Minibinder replacements against the amidohydrolase PncC

A histidine sits just past the end of a beta strand in the target, nicotinamide-nucleotide amidohydrolase PncC from Flavobacteriales. That strand, the histidine's loop and a neighbouring helix form the site for an 81-residue minibinder. Nothing here is tested at the bench: all structures and binding outcomes are computed.

Target sequence: MNSIELQKKLLEYISKSLMSTDETISIVESVTSGCLQLAFSQMPNASLFYKGGMTAYTILEKVRLLNVDREEAEECNCVSENITEVMALNVAKLFESDWSIATTGYCLPIRNSEYKIFAYFSFAYKGEVILTKKLELHPKTQALNAQLYYTEFILGCFKSEINKMLILK

Starting binder: SDLEEAKELLDEADDEALREILRQAKEAAGLEDDEDEEDEDFDFGYPPDDEEDVFYVFSGGYMFQMSASDLLRIVKRVLNR

Backbone model:
Amino acid sequence: MNSIELQKKLLEYISKSLMSTDETISIVESVTSGCLQLAFSQMPNASLFYKGGMTAYTILEKVRLLNVDREEAEECNCVSENITEVMALNVAKLFESDWSIATTGYCLPIRNSEYKIFAYFSFAYKGEVILTKKLELHPKTQALNAQLYYTEFILGCFKSEINKMLILK
Amino acid sequence: SDLEEAKELLDEADDEALREILRQAKEAAGLEDDEDEEDEDFDFGYPPDDEEDVFYVFSGGYMFQMSASDLLRIVKRVLNR
Repeated sequence: MNSIELQKKLLEYISKSLMSTDETISIVESVTSGCLQLAFSQMPNASLFYKGGMTAYTILEKVRLLNVDREEAEECNCVSENITEVMALNVAKLFESDWSIATTGYCLPIRNSEYKIFAYFSFAYKGEVILTKKLELHPKTQALNAQLYYTEFILGCFKSEINKMLILK
Repeated sequence: SDLEEAKELLDEADDEALREILRQAKEAAGLEDDEDEEDEDFDFGYPPDDEEDVFYVFSGGYMFQMSASDLLRIVKRVLNR
């Protein structure tokens, strides 16, 4: 099984799961810069569940569009568990979706990241954060690969969380 | 912990050692792709949670998981530690 085939099965699974509960999702990303949105737009029947998304790249846009606290964002360069959770909750409100995914982090080892590469991501469901996690990558990971690895990991975790919700119902 | 020790050693490893560690990790996971010794990427992921000590290895668009203790054993062997 090649990488394209594996990713396709993951996308099909998420599509079927969201359609089975007639639920919708919205996306807000920073570090992944459209990779999550692209993945959702490629899912079969995306127009039935994918409400849309945005890339909020700078502090000002996260504050202005997503009501992120300005002082907190300036202290952590928008990279924290709490900011990621606020982004998830507020993008879901903005798009009026049942689910949301938010992510922020680093794809380059810079001084602000203490020369590490990591991202936080958060899932919200019906107004509540249900998961917030961090993935750290080796600092020699190439930036485009980091964005793709975050996307793949986030989608895998989302599949797991939506499965938990299906079982609980 | 095995996770913290493995991360420290991976940060010290040069490019040649990292490639060898990645190759042995793939072999241990049963991922025998066609002779991709020329792979230049260093594709390790570290989970932050406190459940199990695991690493993620990214290879050719695949992600697989291995225990931190198994990875640490490989890292120490390659670095002769």

In the starting model, binder Phe44 and Tyr46 pair backbone to backbone with target His138 and Glu136. Binder Tyr56, Phe58 and Met63 cover target Leu137, Tyr149 and Phe153, while binder Lys7 and Asp15 form salt bridges with target Glu136 and Lys140. Each round modifies the best design so far, called the reference, which is initially this one. Replacements always refer to the binder.

Round 1 is Tyr46Lys + Pro48Glu, which underperforms in silico. In the reference, Tyr46 lies against target Glu136 and Leu137, and Pro48 grazes target Lys134. The variant has no reliable docked model, so its contacts cannot be read. Losing the aromatic ring may matter, but the two replacements are not separated.

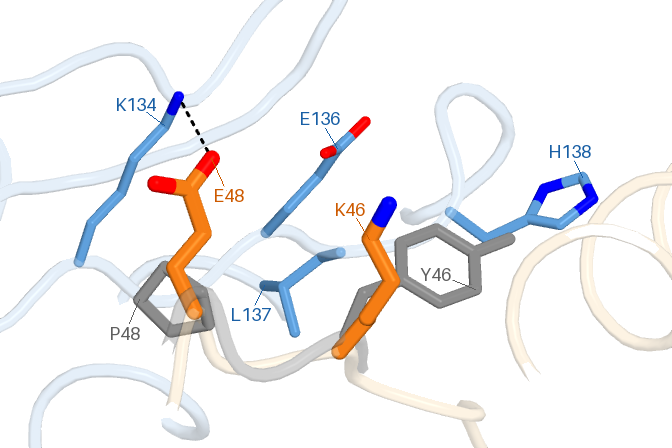
Tyr46Lys + Pro48Glu near target Lys134, Glu136, Leu137 and His138, with old side chains gray, new ones orange and target residues blue. Each close-up shows one of several predicted models, with close polar atoms joined by dashes; the discussion ignores those that don't recur across predictions.

Round 2, Phe42Tyr + Tyr62Leu + Asp70Glu, leaves predicted binding unchanged. Position 42, in the first strand, keeps its backbone hydrogen bond to target Thr141 but stops packing on Lys140. Position 62 only brushes target Glu152 either way, and position 70 makes no lasting target contact. The reference stays.

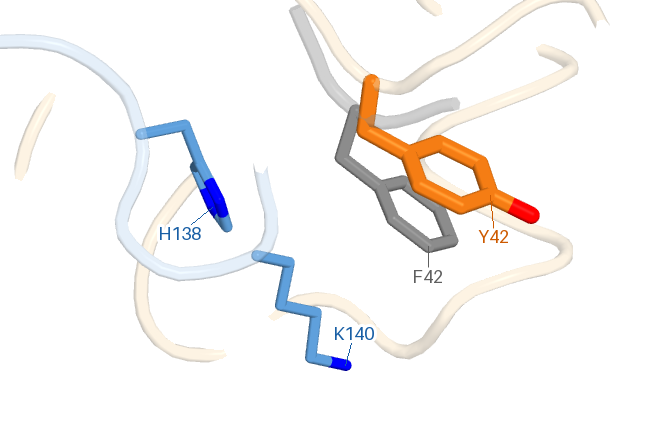
Phe42Tyr beside target His138 and Lys140.

In round 3, Phe44Tyr is predicted to be harmless, with no gain. The backbone pairing with target His138 gives way to packing against it. Binder Lys7, Leu10 and Asp41 also lose polar contacts, and why these losses cost so little is unclear.

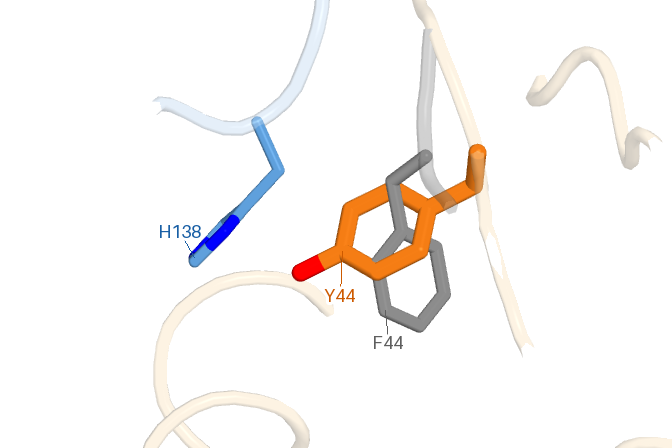
Phe44Tyr beside target His138.

Round 4, Asp11Tyr + Asp39Lys + Asp43Ser, outperforms the reference by a wide margin in silico. In the first helix, Asp11 hardly reaches target His138 and Pro139, whereas Tyr11 packs on Pro139 and hydrogen-bonds to Glu136. In the first strand, Asp43 hydrogen-bonds to target Tyr149. Ser43 still rests on that ring but bonds instead to target Thr141 and the His138 backbone. Position 39 stays off the target.

Nearby, binder Phe42 gains a backbone hydrogen bond to target Tyr149, and binder Phe58 reaches Leu135. A small hydroxyl group plausibly fits the polar niche at 43 while a long aromatic spans the gap at 11, though neither can be credited alone. All three replacements enter the reference.

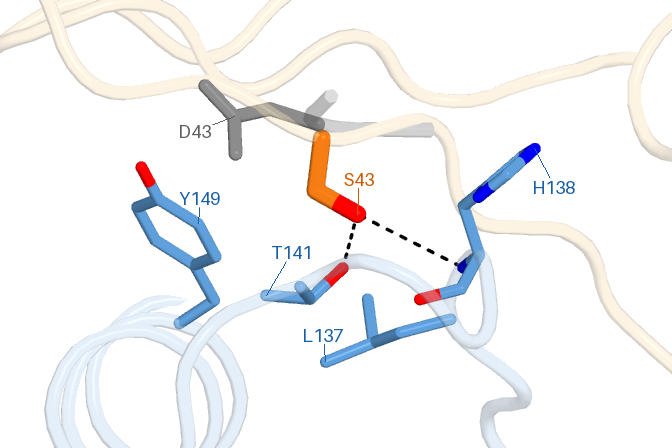
Asp43Ser among target Leu137, His138, Thr141 and Tyr149.

With Leu18Phe in round 5, predicted binding is sharply reduced. Both side chains pack on target His138 from the binder's second helix, so the contacts do not explain the drop. The rigid ring may fit this space less well than leucine.

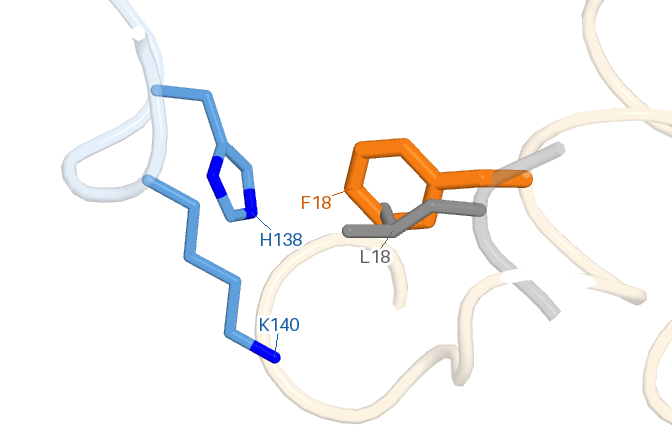
Leu18Phe near target His138 and Lys140.

Round 6 tries Phe58Tyr, which ranks lower. From the second strand, Phe58 touches target Leu135, Leu137, Tyr149 and Phe153, while tyrosine keeps only Leu137 and Tyr149. Binder Met63 also leaves Phe153, and binder Phe42 loses its bond to Tyr149. The added hydroxyl probably sits poorly in this largely nonpolar patch.

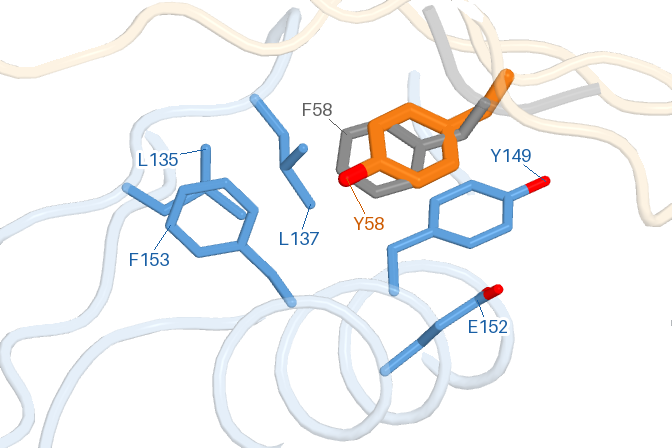
Phe58Tyr among target Leu135, Leu137, Tyr149 and Phe153.

Round 7, Asp41Pro + Pro48Asp, is expected to give a stronger binder. These loop positions flank the first strand. Pro41 still packs on target Asn145, and exchanges aspartate's hydrogen bond there for a backbone bond to Tyr149. Asp48 keeps the packing on target Lys134 and adds a backbone bond to it, although its charge comes near target Glu81. Unlike proline, aspartate has a backbone NH to donate, which may let the strand pairing extend. The pair is carried forward, with their shares of the gain unresolved.

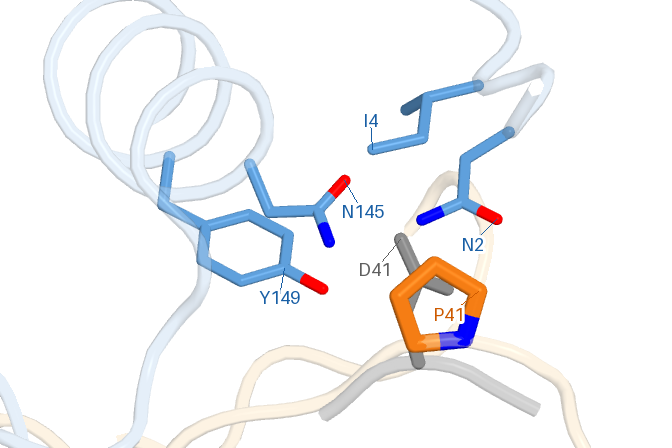
Asp41Pro near target Asn2, Ile4, Asn145 and Tyr149.

Glu27Ile, in round 8, ranks level with the reference and is not kept. Neither side chain at this second-helix position holds a contact with the target.

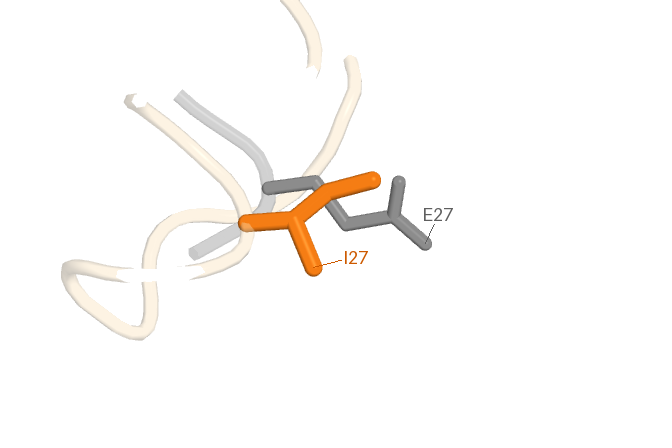
Glu27Ile, with no target residue close enough to draw.

Round 9 brings Tyr56Glu + Phe58Glu, predicted to be severely harmful. Tyr56 normally lies on target Phe153, next to the nonpolar patch that Phe58 covers. With both rings replaced, the model finds no dependable binding arrangement. Burying two carboxylates against this surface would be costly, which is a likely cause.

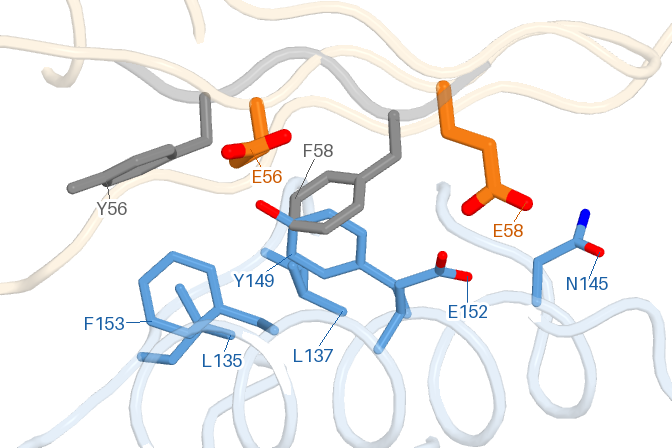
Tyr56Glu + Phe58Glu facing target Leu135, Leu137, Tyr149 and Phe153.

In round 10, Leu18His + Tyr56Ile + Phe58Val ranks far lower. His18 still packs on target His138, but Ile56 loses Phe153 and Val58 merely skims Tyr149. Binder Phe55 and Val57 pick up contacts with that helix and Phe44 packs on His138, while Tyr11 and Pro41 lose their hydrogen bonds, suggesting a shifted fit. Hydrophobic character seems insufficient without reach, although His18 may share the blame.

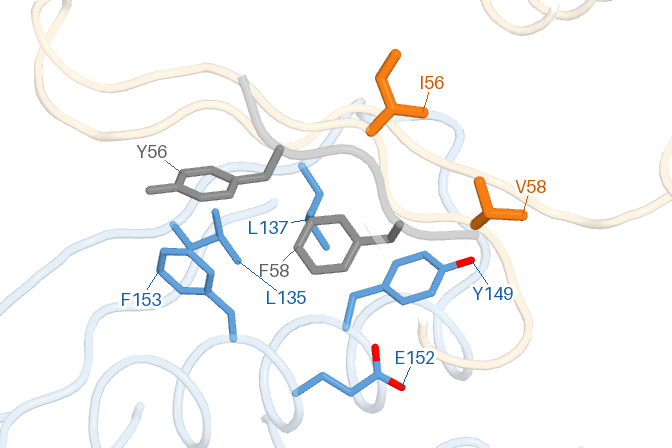
Tyr56Ile + Phe58Val facing target Leu135, Leu137, Tyr149 and Phe153.

Predicted binding holds steady with Gly45Ala in round 11. Glycine, in the first strand, scarcely touches target Leu135, Glu136 and Leu137, and alanine packs on Leu135. There appears to be room for a methyl group but no benefit, so Gly45 remains.

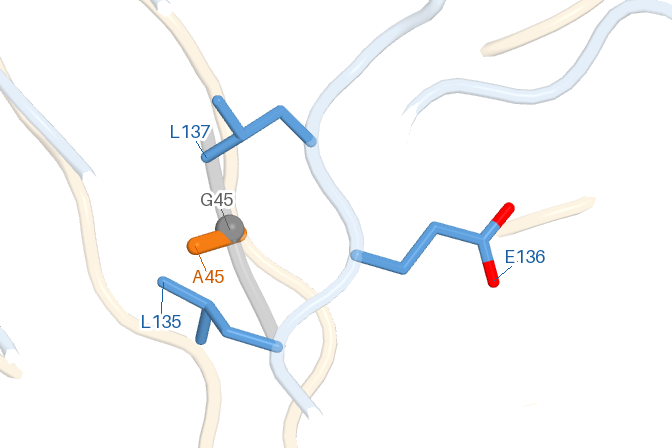
Gly45Ala beside target Leu135, Glu136 and Leu137.

Round 12, Glu40Leu, makes no appreciable difference in silico and is set aside. This loop position has no persistent target contact with either side chain.

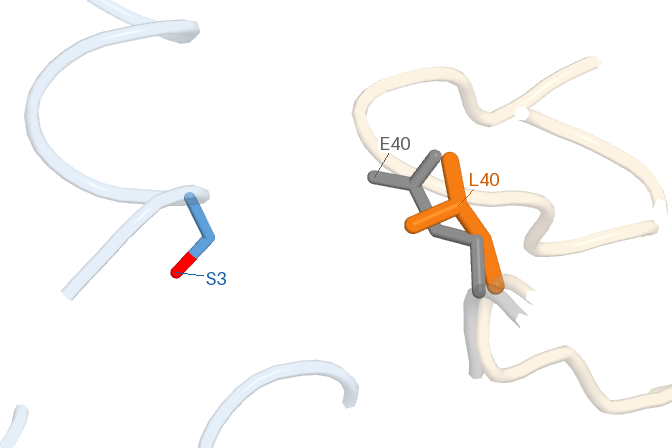
Glu40Leu near target Ser3.

For round 13, Gly45Val + Met63His is expected to be a much weaker binder. Val45 packs on target Leu135 and Leu137, and binder Phe58 loses Leu137. In the third strand, Met63 rests on target Phe153, whereas His63 packs on and hydrogen-bonds to Glu152. Branched valine may crowd out Phe58, and polar histidine may leave Phe153 less covered. Either could account for the result.

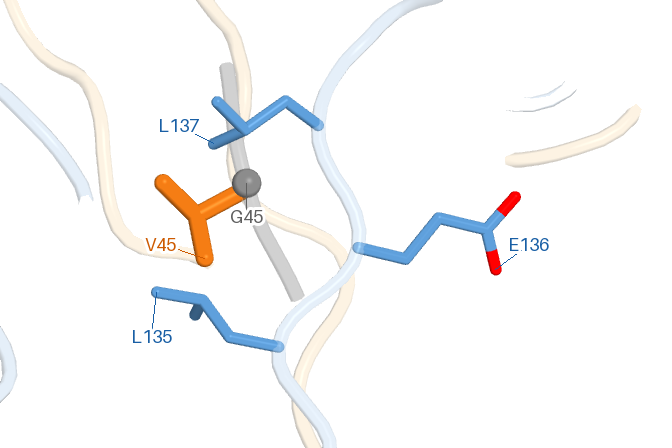
Gly45Val against target Leu135, Glu136 and Leu137.

Pro41Tyr underperforms in silico in round 14. Tyrosine keeps both the packing on target Asn145 and the backbone bond to Tyr149, so the contacts offer no explanation. Proline's rigidity may help shape the entry to the strand.

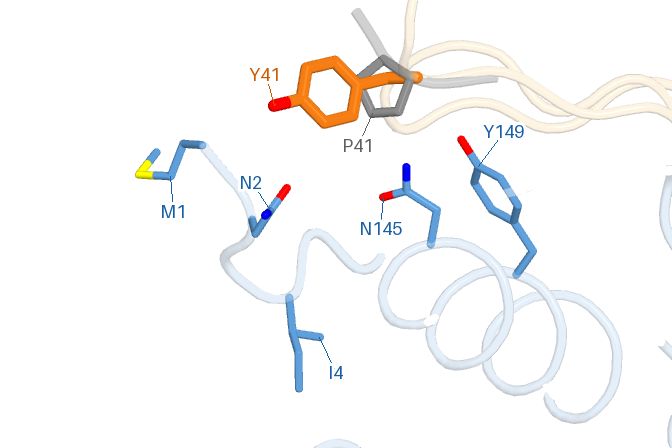
Pro41Tyr near target Met1, Asn2, Ile4, Asn145 and Tyr149.

Round 15, Ser43Tyr + Gly60Tyr, greatly reduces predicted binding. Tyr43 packs on target Thr141, Asn145 and Tyr149 but loses serine's hydrogen bond to Thr141. Tyr60 just reaches Tyr149 from a loop where glycine makes no steady contact, and binder Tyr46 gains packing on His138. The ring may overfill the niche at 43, or the loop may need glycine's flexibility.

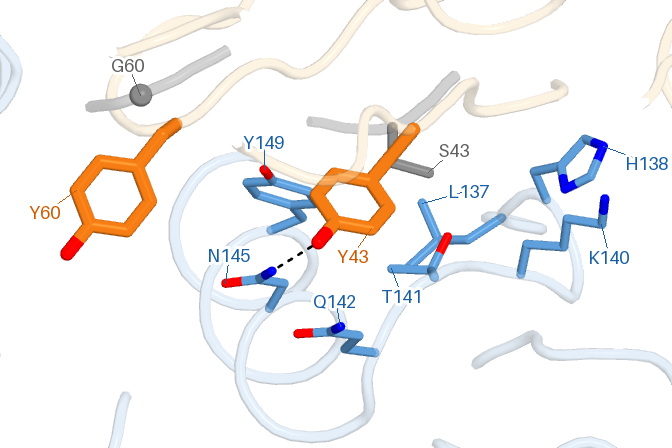
Ser43Tyr + Gly60Tyr around target His138, Thr141, Asn145 and Tyr149.

In round 16, Pro47Ile is predicted to be helpful. Proline in the first strand only grazes target Lys134 and Leu135, whereas isoleucine packs on Lys133, Leu135 and Phe153. Isoleucine suits beta strands and probably extends the nonpolar cover over this patch. It joins the reference.

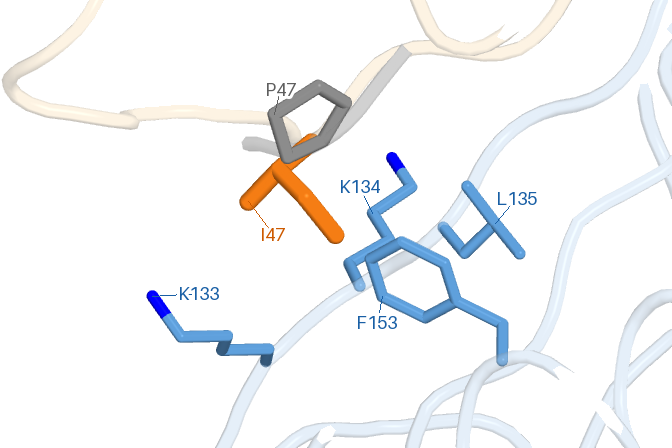
Pro47Ile among target Lys133, Lys134, Leu135 and Phe153.

The best design overall carries Asp11Tyr + Asp39Lys + Asp41Pro + Asp43Ser + Pro47Ile + Pro48Asp. It ranks far higher than the start, and its interface is predicted with confidence.

Final binder: SDLEEAKELLYEADDEALREILRQAKEAAGLEDDEDEEKEPFSFGYIDDDEEDVFYVFSGGYMFQMSASDLLRIVKRVLNR

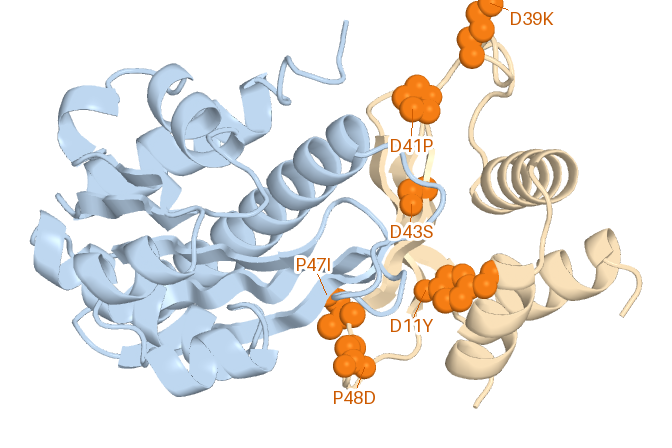
The whole final complex, with the target pale blue, the binder pale orange and side chains that differ from the start as orange spheres.

For this target, the predictions favor a binder strand whose positions 44, 46 and 48 pair with the backbone of target His138, Glu136 and Lys134. In the best design, binder Asp48 also forms a salt bridge with Lys134. Beside the strand, target Leu135, Leu137, Tyr149 and Phe153 are best covered by substantial nonpolar side chains: isoleucine at binder position 47, phenylalanine at 58, tyrosine at 56 and methionine at 63, with only glycine or alanine at 45.

Around the target's histidine loop, the favored binder has a small hydrogen-bonding serine at 43, tyrosine at 11 and leucine at 18, with proline at 41 against target Asn145. Binder Lys7 and Asp15 retain their salt bridges, though neither is varied.

The clearest replacements to avoid in the models are phenylalanine at 18 and tyrosine at 41 or 58. Combinations that put acidic or smaller residues at 56 and 58, lysine at 46, bulk at 43, 45 or 60, or histidine at 63 also rank lower, with individual blame uncertain. Adding hydrophobic side chains away from the interface, as at 27 and 40, brings no predicted gain.